# Fitting a nanobody to a helical surface

A tryptophan stands out from one helix of the target, a transcriptional regulator with an XRE-family HTH domain from Amycolatopsis. Nearby, another helix presents several alanines and a glutamate. All structures and binding outcomes here come from prediction, with no laboratory measurement behind them.

Target sequence: MHEATPELGAALRAARKNAHWGVRELARRVGVHPAVISSWELGHRTPKPLDVAGILGALGVVGEQRQWILRMALTADLDRSLPGG

Starting nanobody: QVQLQESGGGLVQAGGSLRLSCAASEHISGILATGWFRQAPGKEREFVAAITKFYGITYYADSVKGRFTISRDNAKRTQYLQMSSLKPEDTAVYYCAARTGPGSVHRPSDVDYWGQGTQVTVSS

Numbering is sequential along each chain, with no antibody scheme applied. The nanobody's Leu32 (CDR1) and Thr52, Phe54 and Tyr55 (CDR2) surround target Trp68, while its CDR3 hydrogen-bonds to target Glu7. Every mutation is in the nanobody. Each variant is built from and compared with the current lead, initially the starting design.

## Variant 1

Arginine in place of Lys53, with phenylalanine in place of Tyr55, is predicted to be deleterious. Arg53 keeps the salt bridge to target Glu64. Phe55 still covers target Ala14, Ala15, Asn18 and Trp68, but lacks the hydroxyl that bonded to Gln65. That loss may contribute, though the mutations are not separated.

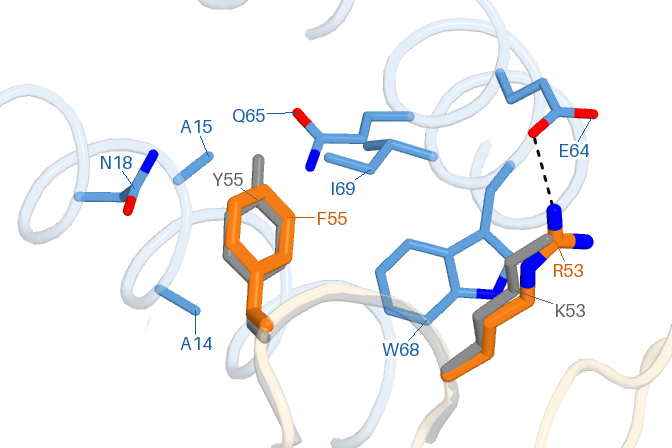
Arg53 and Phe55 near target Asn18, Glu64, Gln65 and Trp68, with old side chains gray, new ones orange and target residues blue. Here and below, any dashes link polar atoms that lie close in one sampled model; the text counts only contacts that most of the models share.

## Variant 2

Tyrosine in place of Phe54 and valine in place of Ile57 give a much poorer predicted binder, with no reliable pose. In the current lead, Phe54 rests on target Glu64, Gln65 and Trp68, and Ile57 on Ala10, Ala11 and Ala14. An added hydroxyl or a shortened side chain could spoil this CDR2 fit.

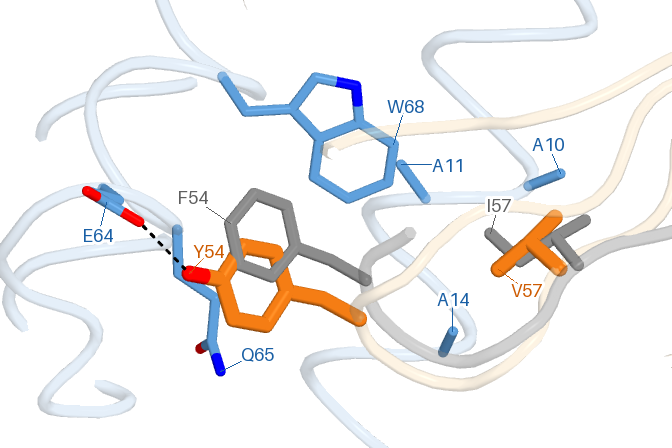
Tyr54 and Val57 with target Ala10, Ala11, Ala14, Glu64, Gln65 and Trp68.

## Variant 3

Tryptophan in place of Tyr59, with asparagine in place of Gly103, is predicted to be beneficial and becomes the current lead. The larger ring at 59 extends from target Glu7 to Pro6 and Ala10, and Asn103 reaches target Ala4. The nanobody's Val105 loses its backbone bond to Glu7, but its Pro102 gains one to Trp68 and settles against target Arg71 and Met72. Broader coverage plausibly explains the gain.

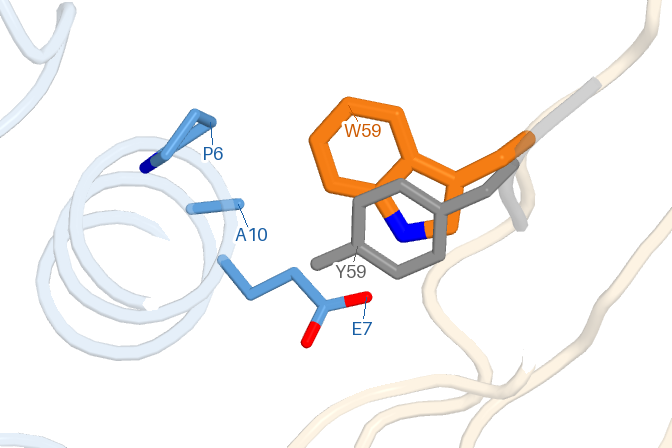
Trp59 beside target Pro6, Glu7 and Ala10.

## Variant 4

Alanine in place of Thr52 and serine in place of Asp110 make a poorer predicted binder. Ala52 still touches target Trp68, and Ser110 removes a negative charge near target Glu3, which ought to help. However, the nanobody's Pro102 loses its bond to Trp68 as Val105 returns to target Glu7, perhaps an unfavorable exchange.

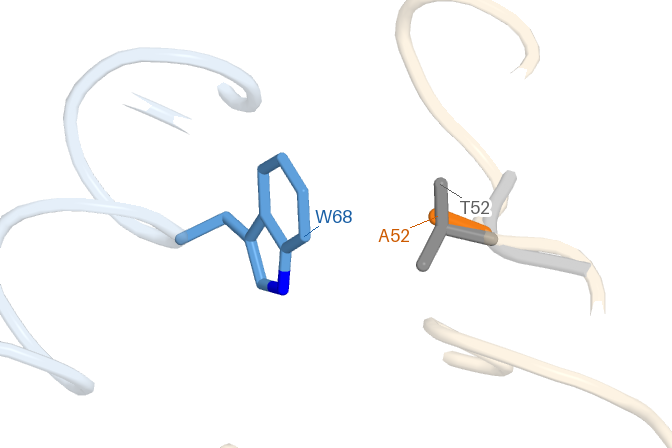
Ala52 beside target Trp68.

## Variant 5

Lysine in place of Tyr55, with valine in place of Asn103, is predicted to be severely damaging. No dependable pose emerges. Tyr55 in the current lead no longer bonds to target Gln65 but still spans Ala14, Ala15, Asn18 and Trp68. A flexible, charged lysine probably suits that largely nonpolar patch badly, although Val103 may share responsibility.

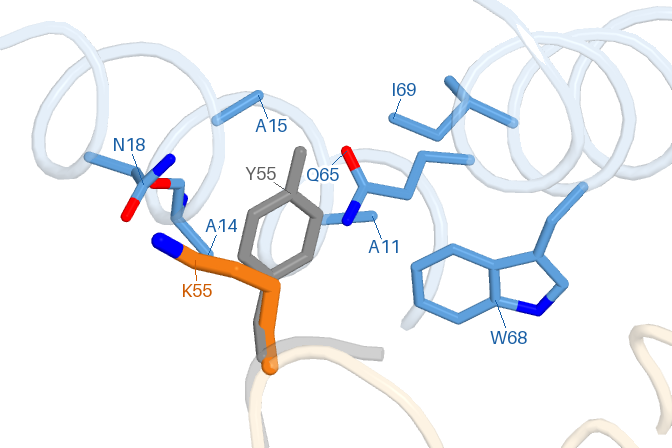
Lys55 overlaid on the earlier pose, near target Ala14, Ala15, Asn18 and Trp68.

## Variant 6

Valine in place of Thr52, asparagine in place of Phe54 and isoleucine in place of Tyr55 are together predicted to be strongly deleterious. The model cannot place this variant with confidence. All three original residues touch target Trp68, and removing both aromatic rings likely dismantles the packing around it.

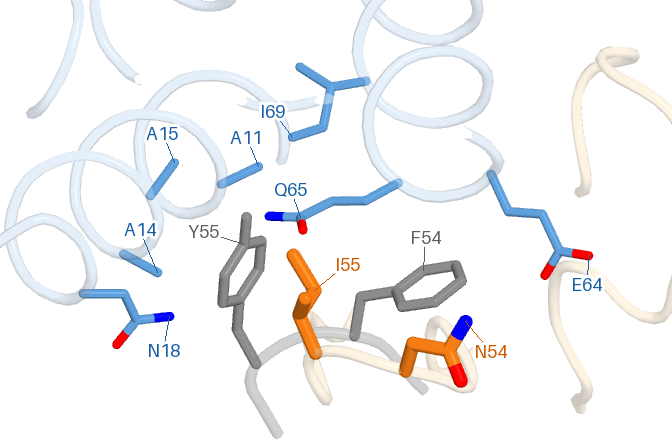
Asn54 and Ile55 with target Ala14, Ala15, Asn18, Glu64 and Gln65.

## Variant 7

Leucine in place of Gly101 and phenylalanine in place of Asn103 yield a better predicted binder, which takes over as the current lead. Leu101, like the glycine, only grazes target Arg71. Phe103 keeps the contact with target Ala4 and adds Glu7, Met72 and Thr75. A hydrophobic ring bridging the two helices is the likelier source of the gain.

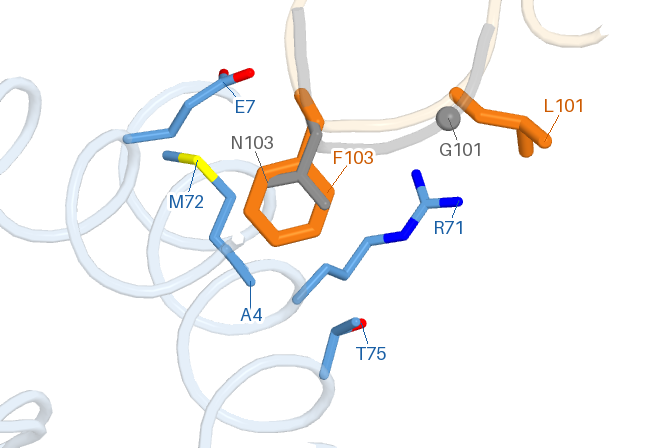
Leu101 and Phe103 with target Ala4, Glu7, Arg71, Met72 and Thr75.

## Variant 8

Aspartate in place of Arg99, with arginine in place of His106, is predicted to be damaging. Arg106 turns a hydrogen bond with target Glu7 into a salt bridge, and the nanobody's Ser104 gains a hydrogen bond there. Yet position 106 leaves target His2, and Phe103 leaves target Met72. Position 99 makes no stable contact either way, so any effect of its charge reversal is presumably indirect.

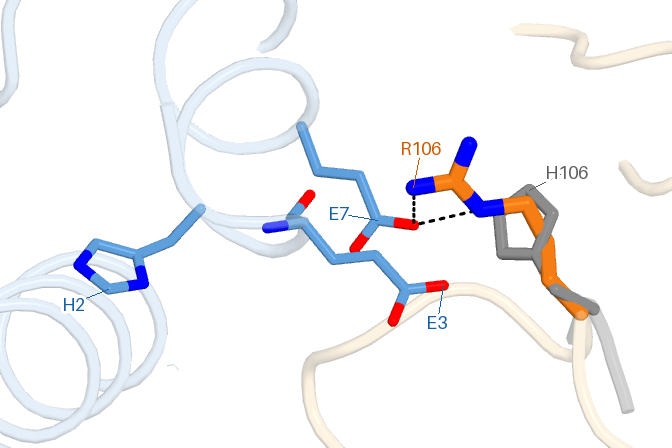
Arg106 near target His2, Glu3 and Glu7.

## Variant 9

Glycine in place of Leu101, proline in place of Val105 and arginine in place of His106 are predicted to be advantageous, and this becomes the current lead. Arg106 now forms the salt bridge to target Glu7 while staying against His2, and the nanobody's Ser104 again gains its hydrogen bond. Gly101 only brushes target Arg71. Pro105 has no lasting contact but may stiffen the loop. The contrast with variant 8 suggests that the value of Arg106 depends on the accompanying mutations.

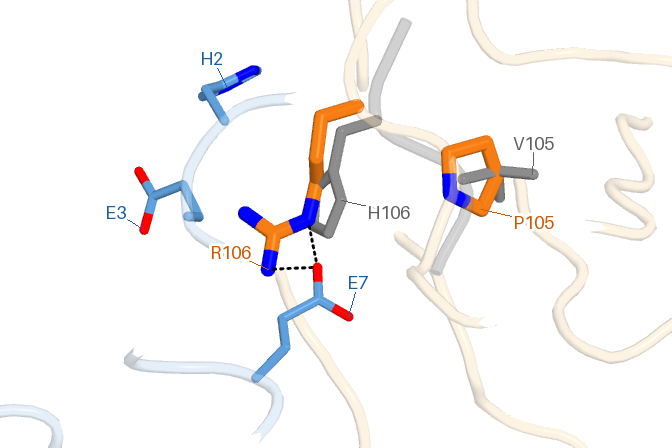
Pro105 and Arg106 near target His2, Glu3 and Glu7.

## Variant 10

With glutamine in place of both Trp59 and Phe103, the nanobody is a poorer predicted binder. Gln59 hydrogen-bonds to target Glu7 but gives up Pro6 and Ala10, while Gln103 loses target Met1 and Glu7. The Arg106 salt bridge and Ile57's contact with target Ala14 also disappear. The new polar bond apparently cannot repay these losses.

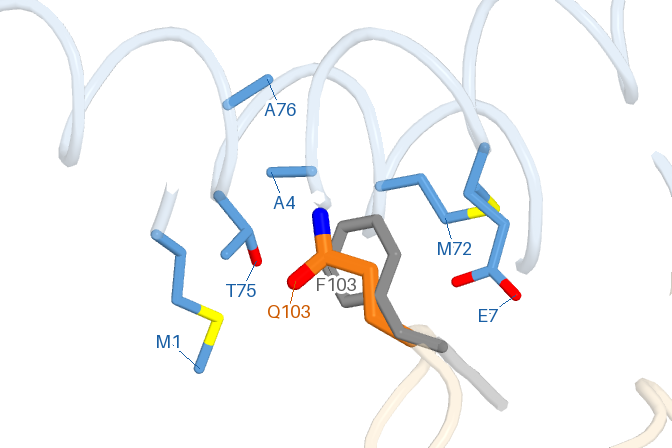
Gln103 with target Met1, Ala4, Glu7, Met72 and Thr75.

## Variant 11

Serine in place of both Tyr55 and Gly101, with asparagine in place of Phe103, is predicted to be highly deleterious. The nanobody docks differently: Ser55 bonds to target Glu7, Asn103 only skims Gln65 and Trp68, and Ser101 has no steady partner. Losing aromatic rings in both CDR2 and CDR3 may unseat the earlier arrangement.

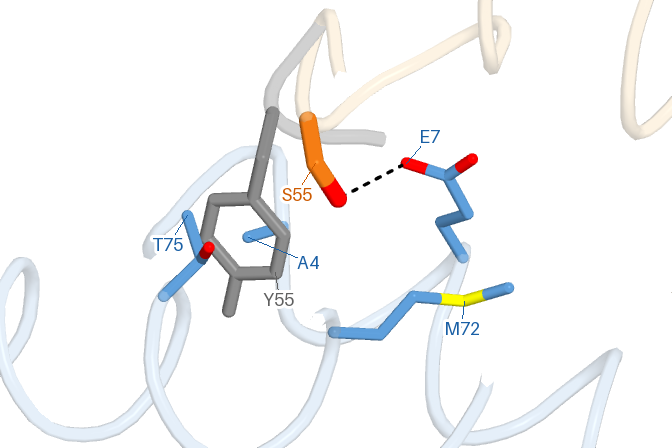
Ser55 near target Ala4, Glu7, Met72 and Thr75, with the old binder overlaid on the new pose.

## Variant 12

Valine in place of Phe54 and aspartate in place of Arg99 produce a far poorer predicted binder, lacking a trustworthy pose. Valine offers target Trp68 less surface than a ring does. Arg99 only grazes target Met1 in the current lead, but a negative charge here may be unwelcome given the target's acidic Glu3 and Glu7.

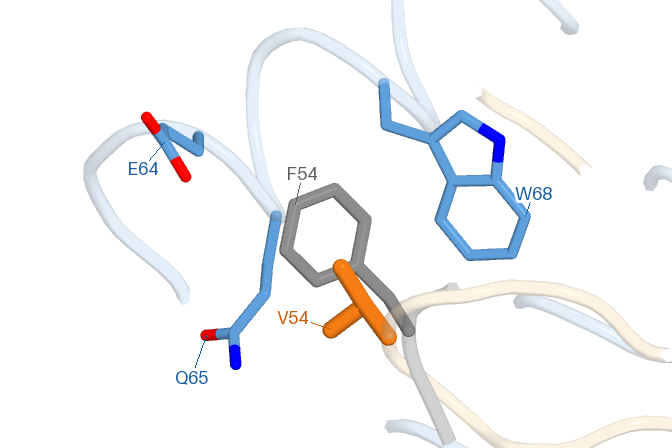
Val54 overlaid on the earlier pose, beside target Glu64, Gln65 and Trp68.

## Variant 13

Tyrosine in place of Trp59, with threonine in place of Pro102, is predicted to be neutral, and the current lead stays. Tyr59 retains only target Glu7. Thr102 preserves the packing on target Arg71 and Met72 and the bond to Trp68, which uses the backbone and so need not require proline. Both positions seem to allow some latitude, unless their effects cancel.

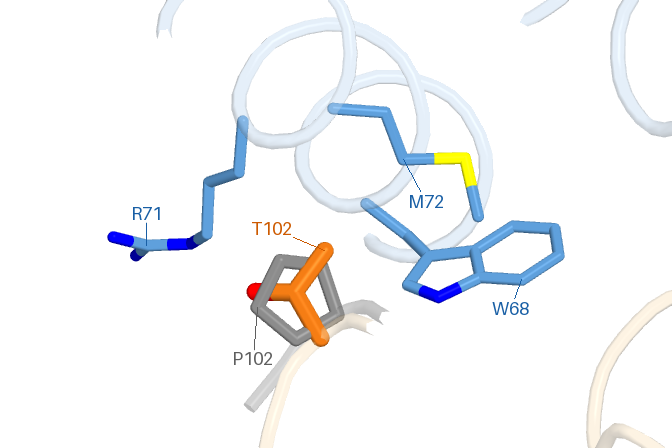
Thr102 with target Trp68, Arg71 and Met72.

## Variant 14

Arginine in place of Leu32, methionine in place of Tyr55 and glutamine in place of Ser104 are predicted to be very damaging. The pose becomes uncertain. The mutations put a charge where leucine meets target Trp68, remove a ring beside it, and lengthen a residue that bonds to target Glu7. Any of these could be responsible.

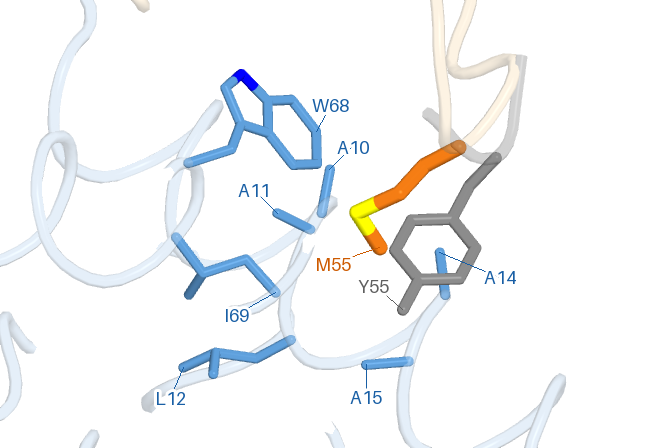
Met55 overlaid on the earlier pose, near target Ala11, Ala14, Ala15 and Trp68.

## Variant 15

Valine in place of Phe54, with serine in place of Arg107, is predicted to be deleterious. Val54 keeps target Gln65 and Trp68 but no longer reaches Glu64, and Ser107 gives up target Met1. Val54 can therefore occupy a defined pose, hinting that Asp99 adds to the larger loss in variant 12.

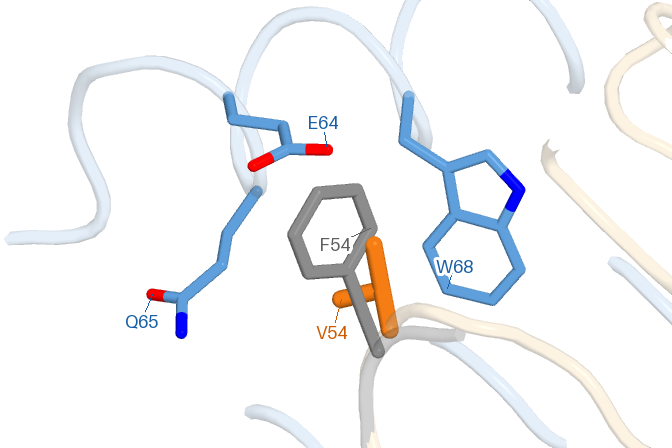
Val54 beside target Glu64, Gln65 and Trp68.

## Variant 16

Tyrosine in place of both Trp59 and Arg106, with glycine in place of Phe103, gives a much poorer predicted binder. Tyr59 touches only target Glu7, Gly103 scarcely meets it, and Tyr106 loses the salt bridge. The nanobody's Arg99 pairs with Glu7 instead, but Pro102 and Ser104 lose their backbone bonds. Since Tyr59 is tolerated in variant 13, the CDR3 mutations are the likelier cause.

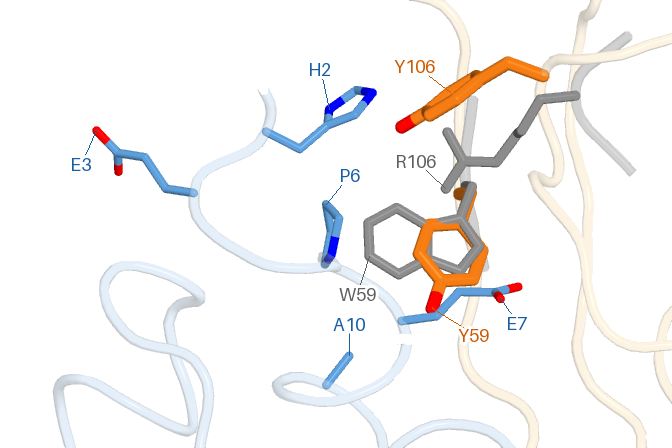
Tyr59 and Tyr106 with target His2, Pro6, Glu7 and Ala10.

## Variant 17

Aspartate in place of Phe54, isoleucine in place of Thr100 and tyrosine in place of Arg106 are predicted to be severely deleterious. No convincing pose is found. Asp54 would bring a like charge toward target Glu64, and Tyr106 cannot form a salt bridge with target Glu7. Thr100 only brushes target Arg71, so its role is unclear.

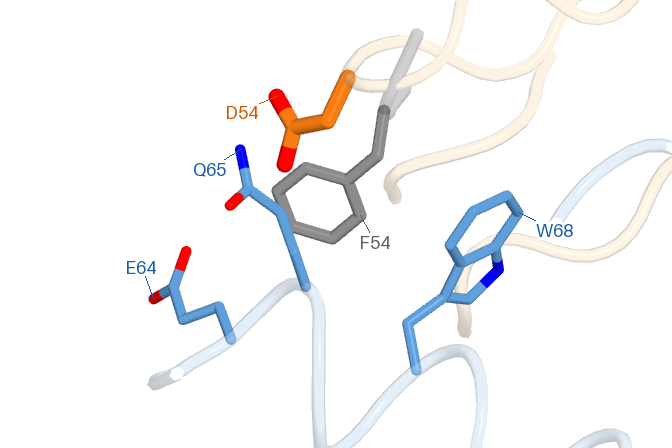
Asp54 overlaid on the earlier pose, beside target Glu64, Gln65 and Trp68.

## Variant 18

Phenylalanine in place of Ile57, methionine in place of Phe103 and aspartate in place of Ser104 make a far poorer predicted binder. The model settles on no reliable pose. Asp104 would plausibly repel target Glu7, Phe57 may crowd the target's alanines, and Met103 lacks the flat ring that spans the helices.

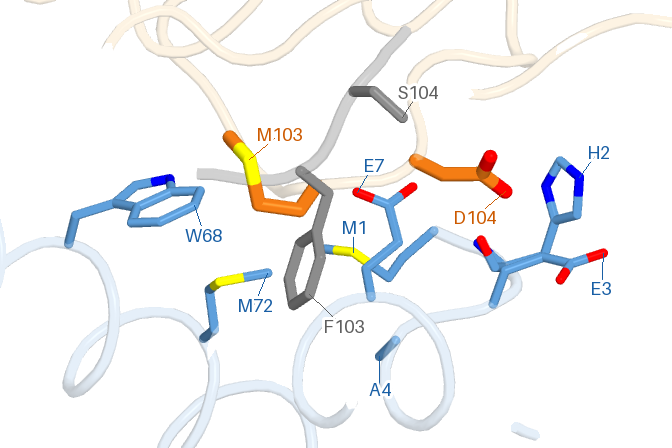
Met103 and Asp104 overlaid on the earlier pose, near target Ala4, Glu7, Trp68 and Met72.

## What the target wants

Variant 9 is the best design overall and a far better predicted binder than the start, with a confidently modelled interface. It carries forward Trp59, Phe103, Pro105 and Arg106, while position 101 returns to glycine.

Final sequence: QVQLQESGGGLVQAGGSLRLSCAASEHISGILATGWFRQAPGKEREFVAAITKFYGITWYADSVKGRFTISRDNAKRTQYLQMSSLKPEDTAVYYCAARTGPFSPRRPSDVDYWGQGTQVTVSS

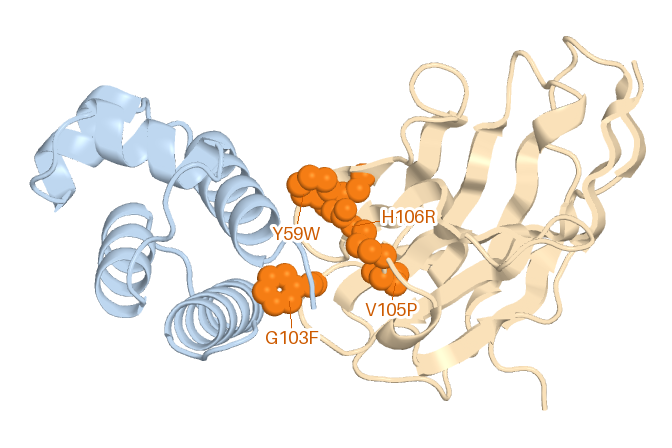
The final complex, target pale blue and nanobody pale orange, with side chains that differ from the start as orange spheres.

Because the mutations come in groups, preferences at single positions are inferences. Around target Trp68, the predictions favor the nanobody's Leu32, Thr52, Phe54 and Tyr55, and every variant that alters them fares worse. They also favor a medium-sized aliphatic residue, Ile57, over the target's alanines, and an aromatic ring at 59.

In CDR3, the predictions favor a backbone bond from position 102 to target Trp68 and a phenylalanine at 103 reaching from target Ala4 to Met72. Target Glu7 is best met by a small hydrogen-bond donor at 104 and an arginine at 106, here preceded by proline. They disfavor aspartate at 54, 99 or 104, and trading the rings at 54, 55 or 103 for small or polar side chains.